Biochemist: The target is a DUF4833 domain-containing protein from Perkinsus olseni.

Target sequence: MSALKVFEAAPDATGFDNSQPVSLHNMIPAPYDSPALISRQQRLYDQNAMVFIITRNKNDNTVCYRAKFSSPGVFDKEQPIEAYWMDFVKYKDPEMSEEKCRSDLIWIEKKMAYGISATPTSTPNRLKLHLVALPSRDVFLTVDKDGRPRAETQYKGKTVYLLRIYVEAKENLIGVPTVKWVNVHCLDPETGREIVEKIKP

Starting nanobody, numbered sequentially: EVQLVESGGGLVQAGESLRLSCAASGSIRVWELAGWYRQPPGKQREGVAAINERGSTVYAESVKGRFAISKANAKNTVYLQMNSLRPEDTAVYYCKVQFGKDSYWGQGTQVTVSS

Structure prediction before any mutation:
Amino acid sequence: MSALKVFEAAPDATGFDNSQPVSLHNMIPAPYDSPALISRQQRLYDQNAMVFIITRNKNDNTVCYRAKFSSPGVFDKEQPIEAYWMDFVKYKDPEMSEEKCRSDLIWIEKKMAYGISATPTSTPNRLKLHLVALPSRDVFLTVDKDGRPRAETQYKGKTVYLLRIYVEAKENLIGVPTVKWVNVHCLDPETGREIVEKIKP
Amino acid sequence: EVQLVESGGGLVQAGESLRLSCAASGSIRVWELAGWYRQPPGKQREGVAAINERGSTVYAESVKGRFAISKANAKNTVYLQMNSLRPEDTAVYYCKVQFGKDSYWGQGTQVTVSS
Repeated sequence: MSALKVFEAAPDATGFDNSQPVSLHNMIPAPYDSPALISRQQRLYDQNAMVFIITRNKNDNTVCYRAKFSSPGVFDKEQPIEAYWMDFVKYKDPEMSEEKCRSDLIWIEKKMAYGISATPTSTPNRLKLHLVALPSRDVFLTVDKDGRPRAETQYKGKTVYLLRIYVEAKENLIGVPTVKWVNVHCLDPETGREIVEKIKP
Repeated sequence: EVQLVESGGGLVQAGESLRLSCAASGSIRVWELAGWYRQPPGKQREGVAAINERGSTVYAESVKGRFAISKANAKNTVYLQMNSLRPEDTAVYYCKVQFGKDSYWGQGTQVTVSS
């Protein structure tokens, strides 16, 4: 029986305002996150188009999921969301520009690990995301009242915003790599608190 | 330090089969993807097949239905079964394992398919 553990971030997030950039200050740290890595990840979210990221244990490389718009508040019809690497292992200087750190996913990575696609729903400008990293989870790309793109999903009947997926993998006793669990970090827009949901694959 | 060793290559006739093996050794701690790539004579390296931790597989269109990737977790080994081989499958075949952006490549094994 897979174990699902959930815990909330620290309760100091009061008076949350959806018009503000998403803050990672209250994120529940994943194992191995350094303060420098958290700071770099926060700067990714300071950009209004960033929707969520994928991170993992013992490797600072980050996959970013960025919304693309054809006009203010309207998702691009051909590619409403893109996925790419931020190579924080090669570019350790925290002042390195995002353009230098960014690189494309190759086709196998798109198909087997980090790819994303979107299909229309009956609601204009609301798209169902198909995320290879979390294929069983219903996630919808939307725009909030302030024009910020959000990845909406459900947690115990509440609409929450997906912020980060943390993959933790380790070797078994004979050295064969395994994925042990995925931590799904979401923001509850009503309370401003982070919700972390641990899922066993 | 990760070391990958491919084996199972050789010279075969069209229509025959080969099984390639990729054994990982050294201090492999974690990988998310394992796969096979090939470099035909005079061409760029191209992806052939991949398998993830969940056991899901993907294939290039040119090999789908003829090649099968699998893994033996107890042996830390990835296999490529190549059936119904064609002269255009002639290439150096490389094993790759990947965690995050970090990739580790084998030395390559030659597969030659004569008509």

Structural biologist: All structures and binding effects here are computed, not measured.

Biochemist: True or false: changing the nanobody's valine 58 to aspartate, lysine 101 to arginine and aspartate 102 to serine hardly affects binding.

Structural biologist: False; predicted binding deteriorates sharply, and no reliable pose emerges. In the starting design, CDR2's Val58 rests against the target's Trp107, Lys111 and Met112, a largely greasy helical patch that may not suit aspartate. The CDR3 changes could also contribute.

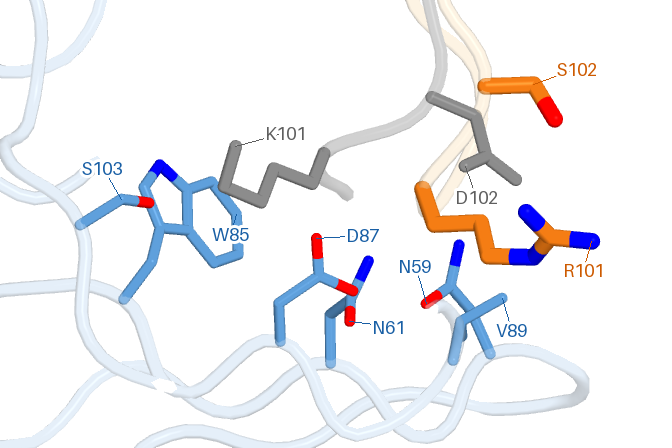
Arg101 and Ser102 overlaid on the earlier pose near target Asn61, Trp85 and Asp87, with old side chains gray, new ones orange and target residues blue. Here and below, any dashes link polar atoms that lie close in one sampled model; the description keeps to bonds found in a majority of the models.

Biochemist: Briefly: arginine 54 to glycine, threonine 57 to arginine and valine 58 to tyrosine?

Structural biologist: They impair predicted binding and leave the pose uncertain. Of these CDR2 residues, only Val58 has substantial contacts, so tyrosine may be too bulky against the target helix.

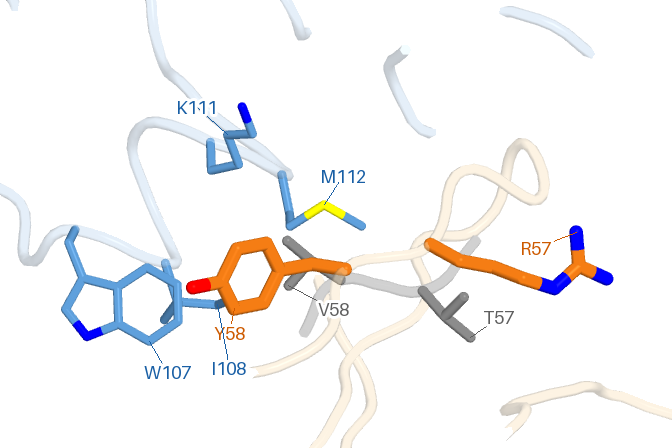
Tyr58 and Arg57 near target Trp107, Lys111 and Met112.

Biochemist: Does binding rise with serine 27 to arginine, arginine 54 to asparagine and aspartate 102 to glycine?

Structural biologist: No, it is predicted to fall steeply, with no convincing pose. All three original residues only graze the target, so their contacts don't explain it.

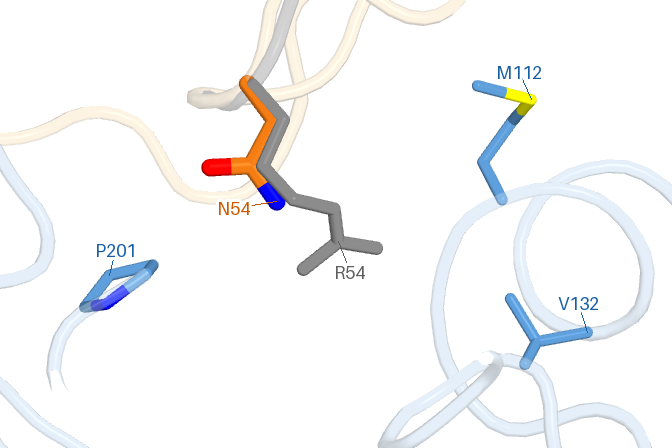
Asn54 overlaid on the earlier pose near target Met112 and Val132.

Biochemist: True or false: phenylalanine 99 to tyrosine with glycine 100 to lysine matters little.

Structural biologist: False; modelled binding is much weaker and the pose unresolved. In CDR3, Phe99 leans on the target's Arg56, while Gly100 skims Arg56, Trp85 and Tyr114. Lysine might bring unwelcome positive charge beside that arginine.

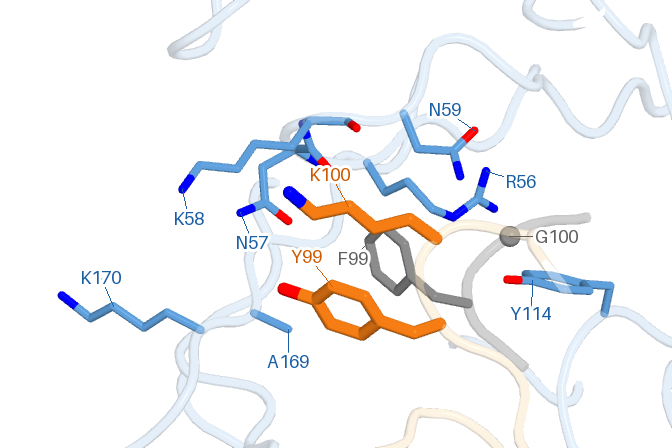
Tyr99 and Lys100 overlaid on the earlier pose near target Arg56 and Tyr114.

Biochemist: What about arginine 29 to proline and arginine 54 to valine?

Structural biologist: They badly impair predicted binding, leaving no dependable pose. The backbone of CDR1's Arg29 hydrogen-bonds to the target's Glu171. Proline lacks an amide hydrogen and constrains loops, which may matter here.

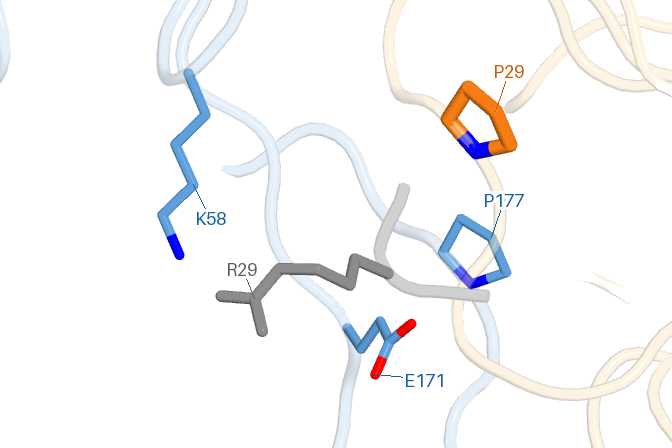
Pro29 overlaid on the earlier pose near target Glu171.

Biochemist: Does binding rise after tryptophan 31 to valine, glycine 100 to phenylalanine and lysine 101 to arginine?

Structural biologist: Yes, the prediction rises greatly, making this the best design so far. Where glycine offered almost nothing, Phe100 nestles against the target's Ile54, Thr55, Arg56, Asn61, Val63, Trp85 and Tyr114. Arg101 keeps lysine's packing on target Asn61 and Trp85 and forms salt bridges to Asp87 and Glu109. Position 31 trades target Pro177 for Val176.

The pose shifts: the nanobody's Glu32 loses its salt bridge to target Arg56, while its Glu1 gains a backbone hydrogen bond with target Leu173. Filling an aromatic-lined hollow plausibly helps, but the three changes share the credit.

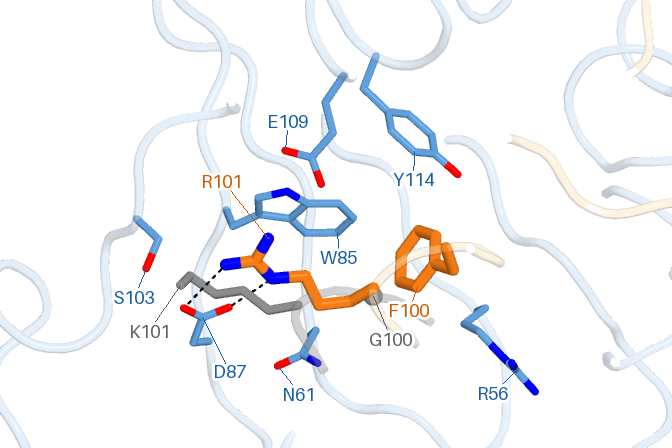
Phe100 and Arg101 with target Arg56, Trp85, Asp87, Glu109 and Tyr114.

Biochemist: True or false: on that design, glutamate 53 to aspartate, serine 56 to threonine and lysine 96 to glutamate change little.

Structural biologist: False; computed binding deteriorates sharply. Asp53 loses glutamate's contacts with the target's Met1, Ser2 and Lys5, although Thr56 gains packing on target Met112. Lys96 only brushes the target, so any harm from reversing its charge may be indirect.

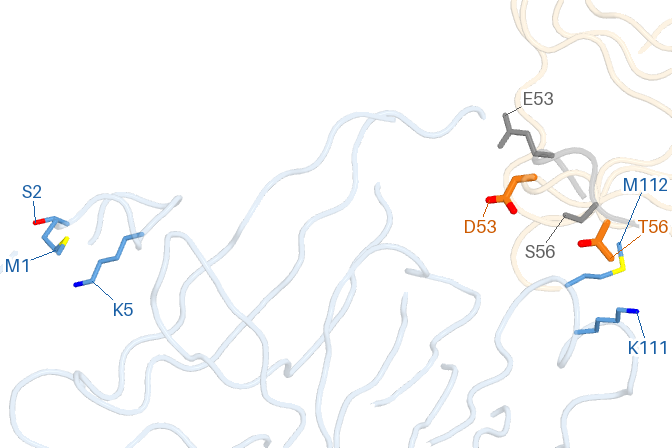
Asp53 and Thr56 near target Met1, Ser2, Lys5 and Met112.

Biochemist: Briefly: serine 27 to threonine, leucine 33 to tyrosine and arginine 54 to histidine?

Structural biologist: They impair predicted binding, and the pose moves. Arg54 now forms a salt bridge with the target's Glu8, which the shorter histidine loses. Tyr33 keeps leucine's contacts with target Ile108 and Met112 but drops Glu109. Either loss could matter; position 27 stays peripheral.

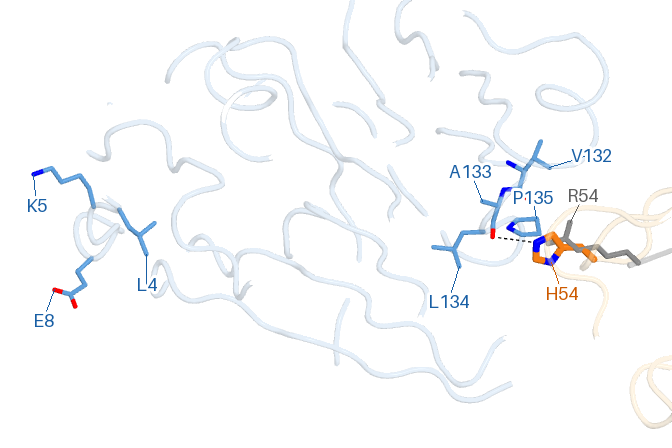
His54 near target Glu8, Val132 and Pro135.

Biochemist: Does binding rise with glutamate 32 to aspartate and glutamate 53 to serine?

Structural biologist: Yes, it is predicted to rise, and this becomes the best design so far. In CDR1, Asp32 keeps the hydrogen bond and packing with the target's Tyr114 but leaves Leu4. Ser53 gives up the contacts with the target's N-terminus. Those losses don't explain a gain, but they suggest that position 53's lost contacts alone don't account for round seven.

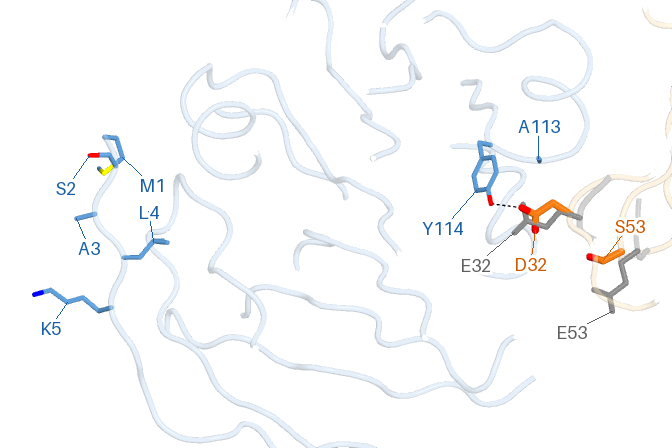
Asp32 and Ser53 near target Ser2, Leu4 and Tyr114.

Biochemist: True or false: from there, alanine 50 to serine, asparagine 52 to valine and phenylalanine 99 to leucine make little difference.

Structural biologist: False; modelled binding drops heavily, with no trustworthy pose. Ala50 sits against the target's Ile108, and Asn52 hydrogen-bonds to the backbone of target Met112, which valine's side chain cannot do. Phe99 now covers target Ala169, Pro177 and Val179, where leucine offers less surface.

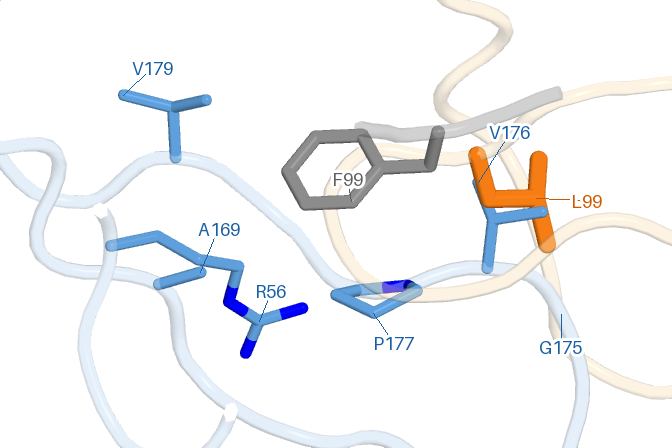
Leu99 overlaid on the earlier pose near target Ala169, Pro177 and Val179.

Biochemist: And arginine 29 to aspartate, aspartate 32 to glutamate and phenylalanine 100 to leucine?

Structural biologist: They severely impair predicted binding, and the pose is uncertain. Arg29 no longer has a lasting contact, and Glu32 appears in earlier bound models, so I suspect the loss of Phe100's ring most.

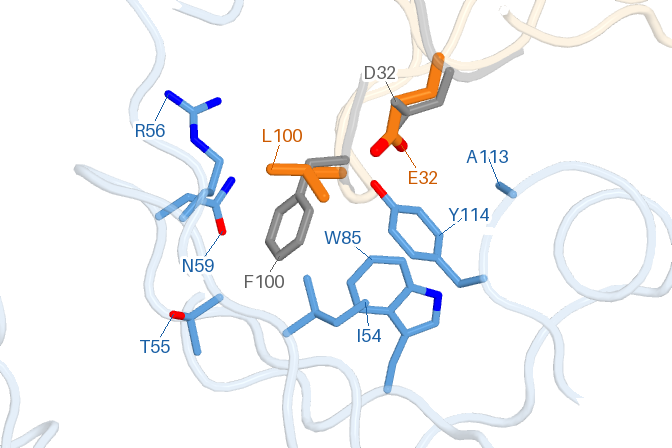
Leu100 and Glu32 overlaid on the earlier pose near target Ile54, Trp85 and Tyr114.

Biochemist: Does binding rise after serine 56 to threonine, phenylalanine 99 to aspartate and phenylalanine 100 to leucine?

Structural biologist: No, the prediction falls a long way, and the pose shifts. Thr56 again meets target Met112. Asp99 leaves the hydrophobic patch for a salt bridge with the target's Arg56 and hydrogen bonds to Asn59. Leu100 misses target Ile54, Thr55 and Val63. The new polar contacts apparently cannot replace the lost packing.

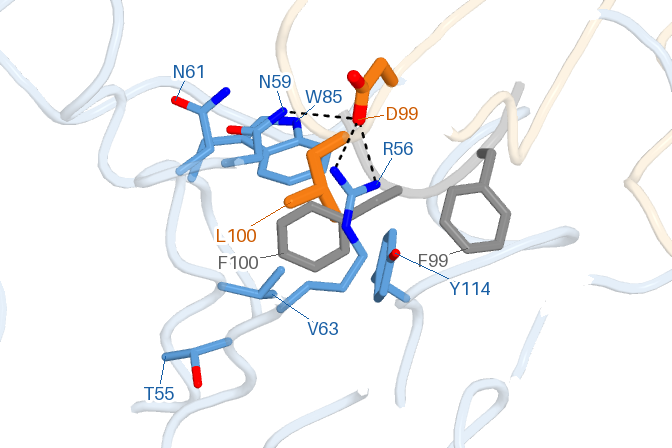
Leu100 and Asp99 near target Arg56, Asn59, Val63 and Trp85.

Biochemist: True or false: aspartate 32 to arginine with aspartate 102 to serine changes little.

Structural biologist: False; expected binding deteriorates greatly, without a credible pose. Asp32 hydrogen-bonds to the target's Tyr114, and a long, positive arginine may fit poorly there. Asp102 has only glancing contacts, yet every variant replacing it fares badly, so it may matter too.

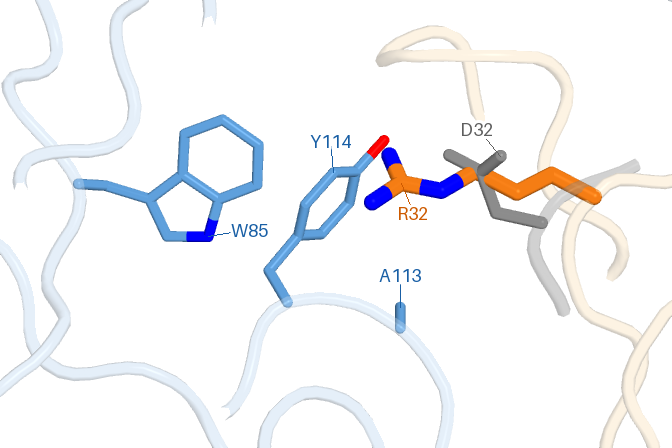
Arg32 overlaid on the earlier pose near target Ala113 and Tyr114.

Biochemist: Briefly: valine 30 to glycine, arginine 54 to tyrosine and valine 58 to leucine?

Structural biologist: They strongly impair predicted binding. Tyr54 stays on the target's Pro135 but loses arginine's hydrogen bond to the Val132 backbone. Leu58 adds target Ile108, yet the nanobody's Ala60 leaves target Trp107, and Arg101 loses its bridge to target Glu109. Gly30 may also loosen CDR1.

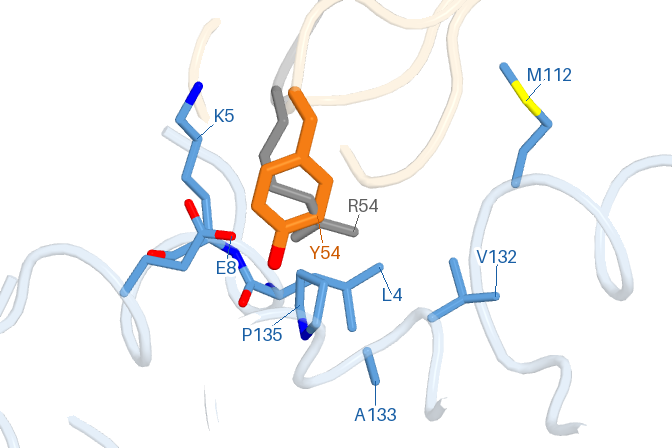
Tyr54 near target Val132 and Pro135.

Biochemist: Does binding rise with valine 97 to leucine, phenylalanine 99 to leucine and tyrosine 104 to asparagine?

Structural biologist: No, computed binding falls sharply. Leu99 keeps only the target's Pro177, losing Ala169 and Val179. Asn104 gives up tyrosine's packing on target Val176, and Leu97 makes no lasting contact. This nonpolar stretch seems to need broader cover.

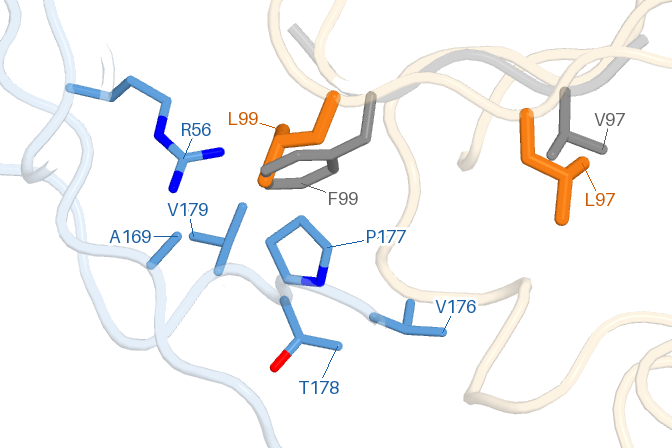
Leu99 and Leu97 near target Ala169, Val176, Pro177 and Val179.

Biochemist: True or false: phenylalanine 99 to tryptophan with phenylalanine 100 to aspartate has little effect.

Structural biologist: False; predicted binding is far weaker, and no pose is dependable. Aspartate would put a small, charged group in Phe100's largely hydrophobic hollow, which is probably costly. Tryptophan's own effect can't be separated.

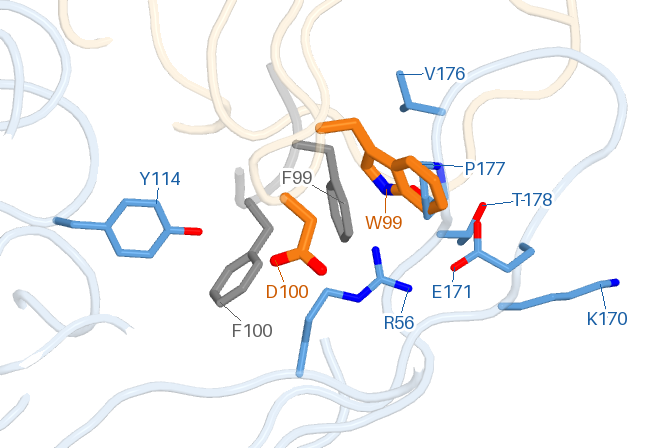
Asp100 and Trp99 overlaid on the earlier pose near target Arg56, Tyr114 and Pro177.

Biochemist: What about phenylalanine 99 to tyrosine and phenylalanine 100 to glycine?

Structural biologist: They greatly impair modelled binding. Gly100 leaves the hollow nearly empty, and the pose shifts. Tyr99 hydrogen-bonds to the target's Asn57 and Asn59 but abandons Pro177 and Val179. Again, polar gains seem a poor exchange for aromatic packing.

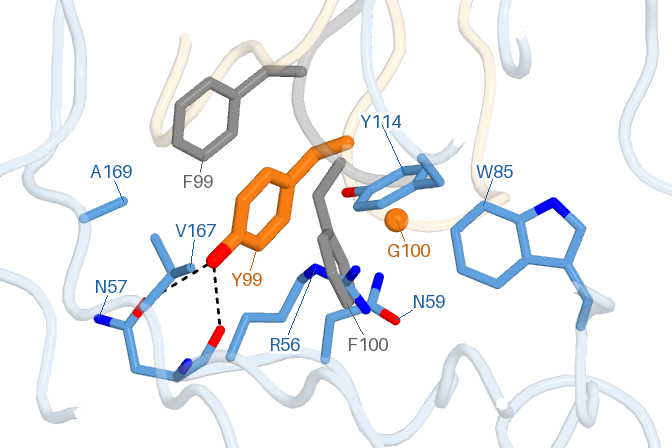
Gly100 and Tyr99 near target Arg56, Asn57, Asn59 and Trp85.

Biochemist: Which design is best overall?

Structural biologist: Round nine's, carrying Val31, Asp32, Ser53, Phe100 and Arg101. It is predicted to bind far better than the start, with a confidently modelled interface.

Final sequence: EVQLVESGGGLVQAGESLRLSCAASGSIRVVDLAGWYRQPPGKQREGVAAINSRGSTVYAESVKGRFAISKANAKNTVYLQMNSLRPEDTAVYYCKVQFFRDSYWGQGTQVTVSS

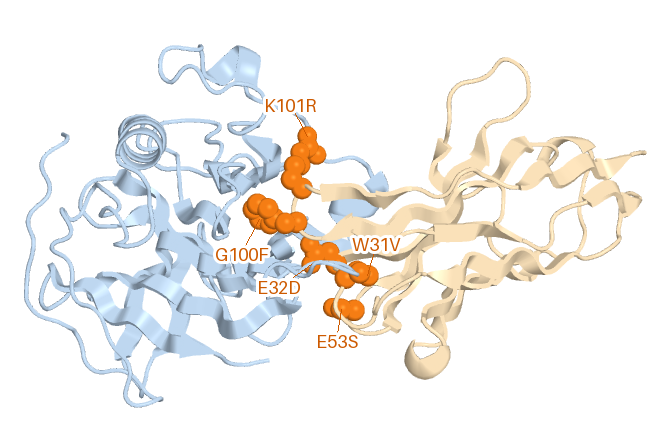
The final complex, with the target pale blue, the nanobody pale orange and changed side chains as orange spheres.

Biochemist: So what does this target want?

Structural biologist: The predictions favor two aromatic anchors in CDR3: Phe100 between the target's Ile54, Val63, Trp85 and Tyr114, and Phe99 over its Ala169, Pro177 and Val179. Beside them, Arg101 pairs with the target's acidic Asp87 and Glu109. The target helix around Ile108 and Met112 suits the nanobody's modest hydrophobic Leu33, Ala50 and Val58, with hydrogen bonds from Asn52 and Gln98. Asp32 engages target Tyr114, Arg54 reaches the backbone of target Val132, and Val31 and Tyr104 cover target Val176.

The predictions disfavor shrinking or charging either anchor, adding bulk or charge at 58, and putting arginine at 32. Since every round combines changes, these single-position preferences remain inferences.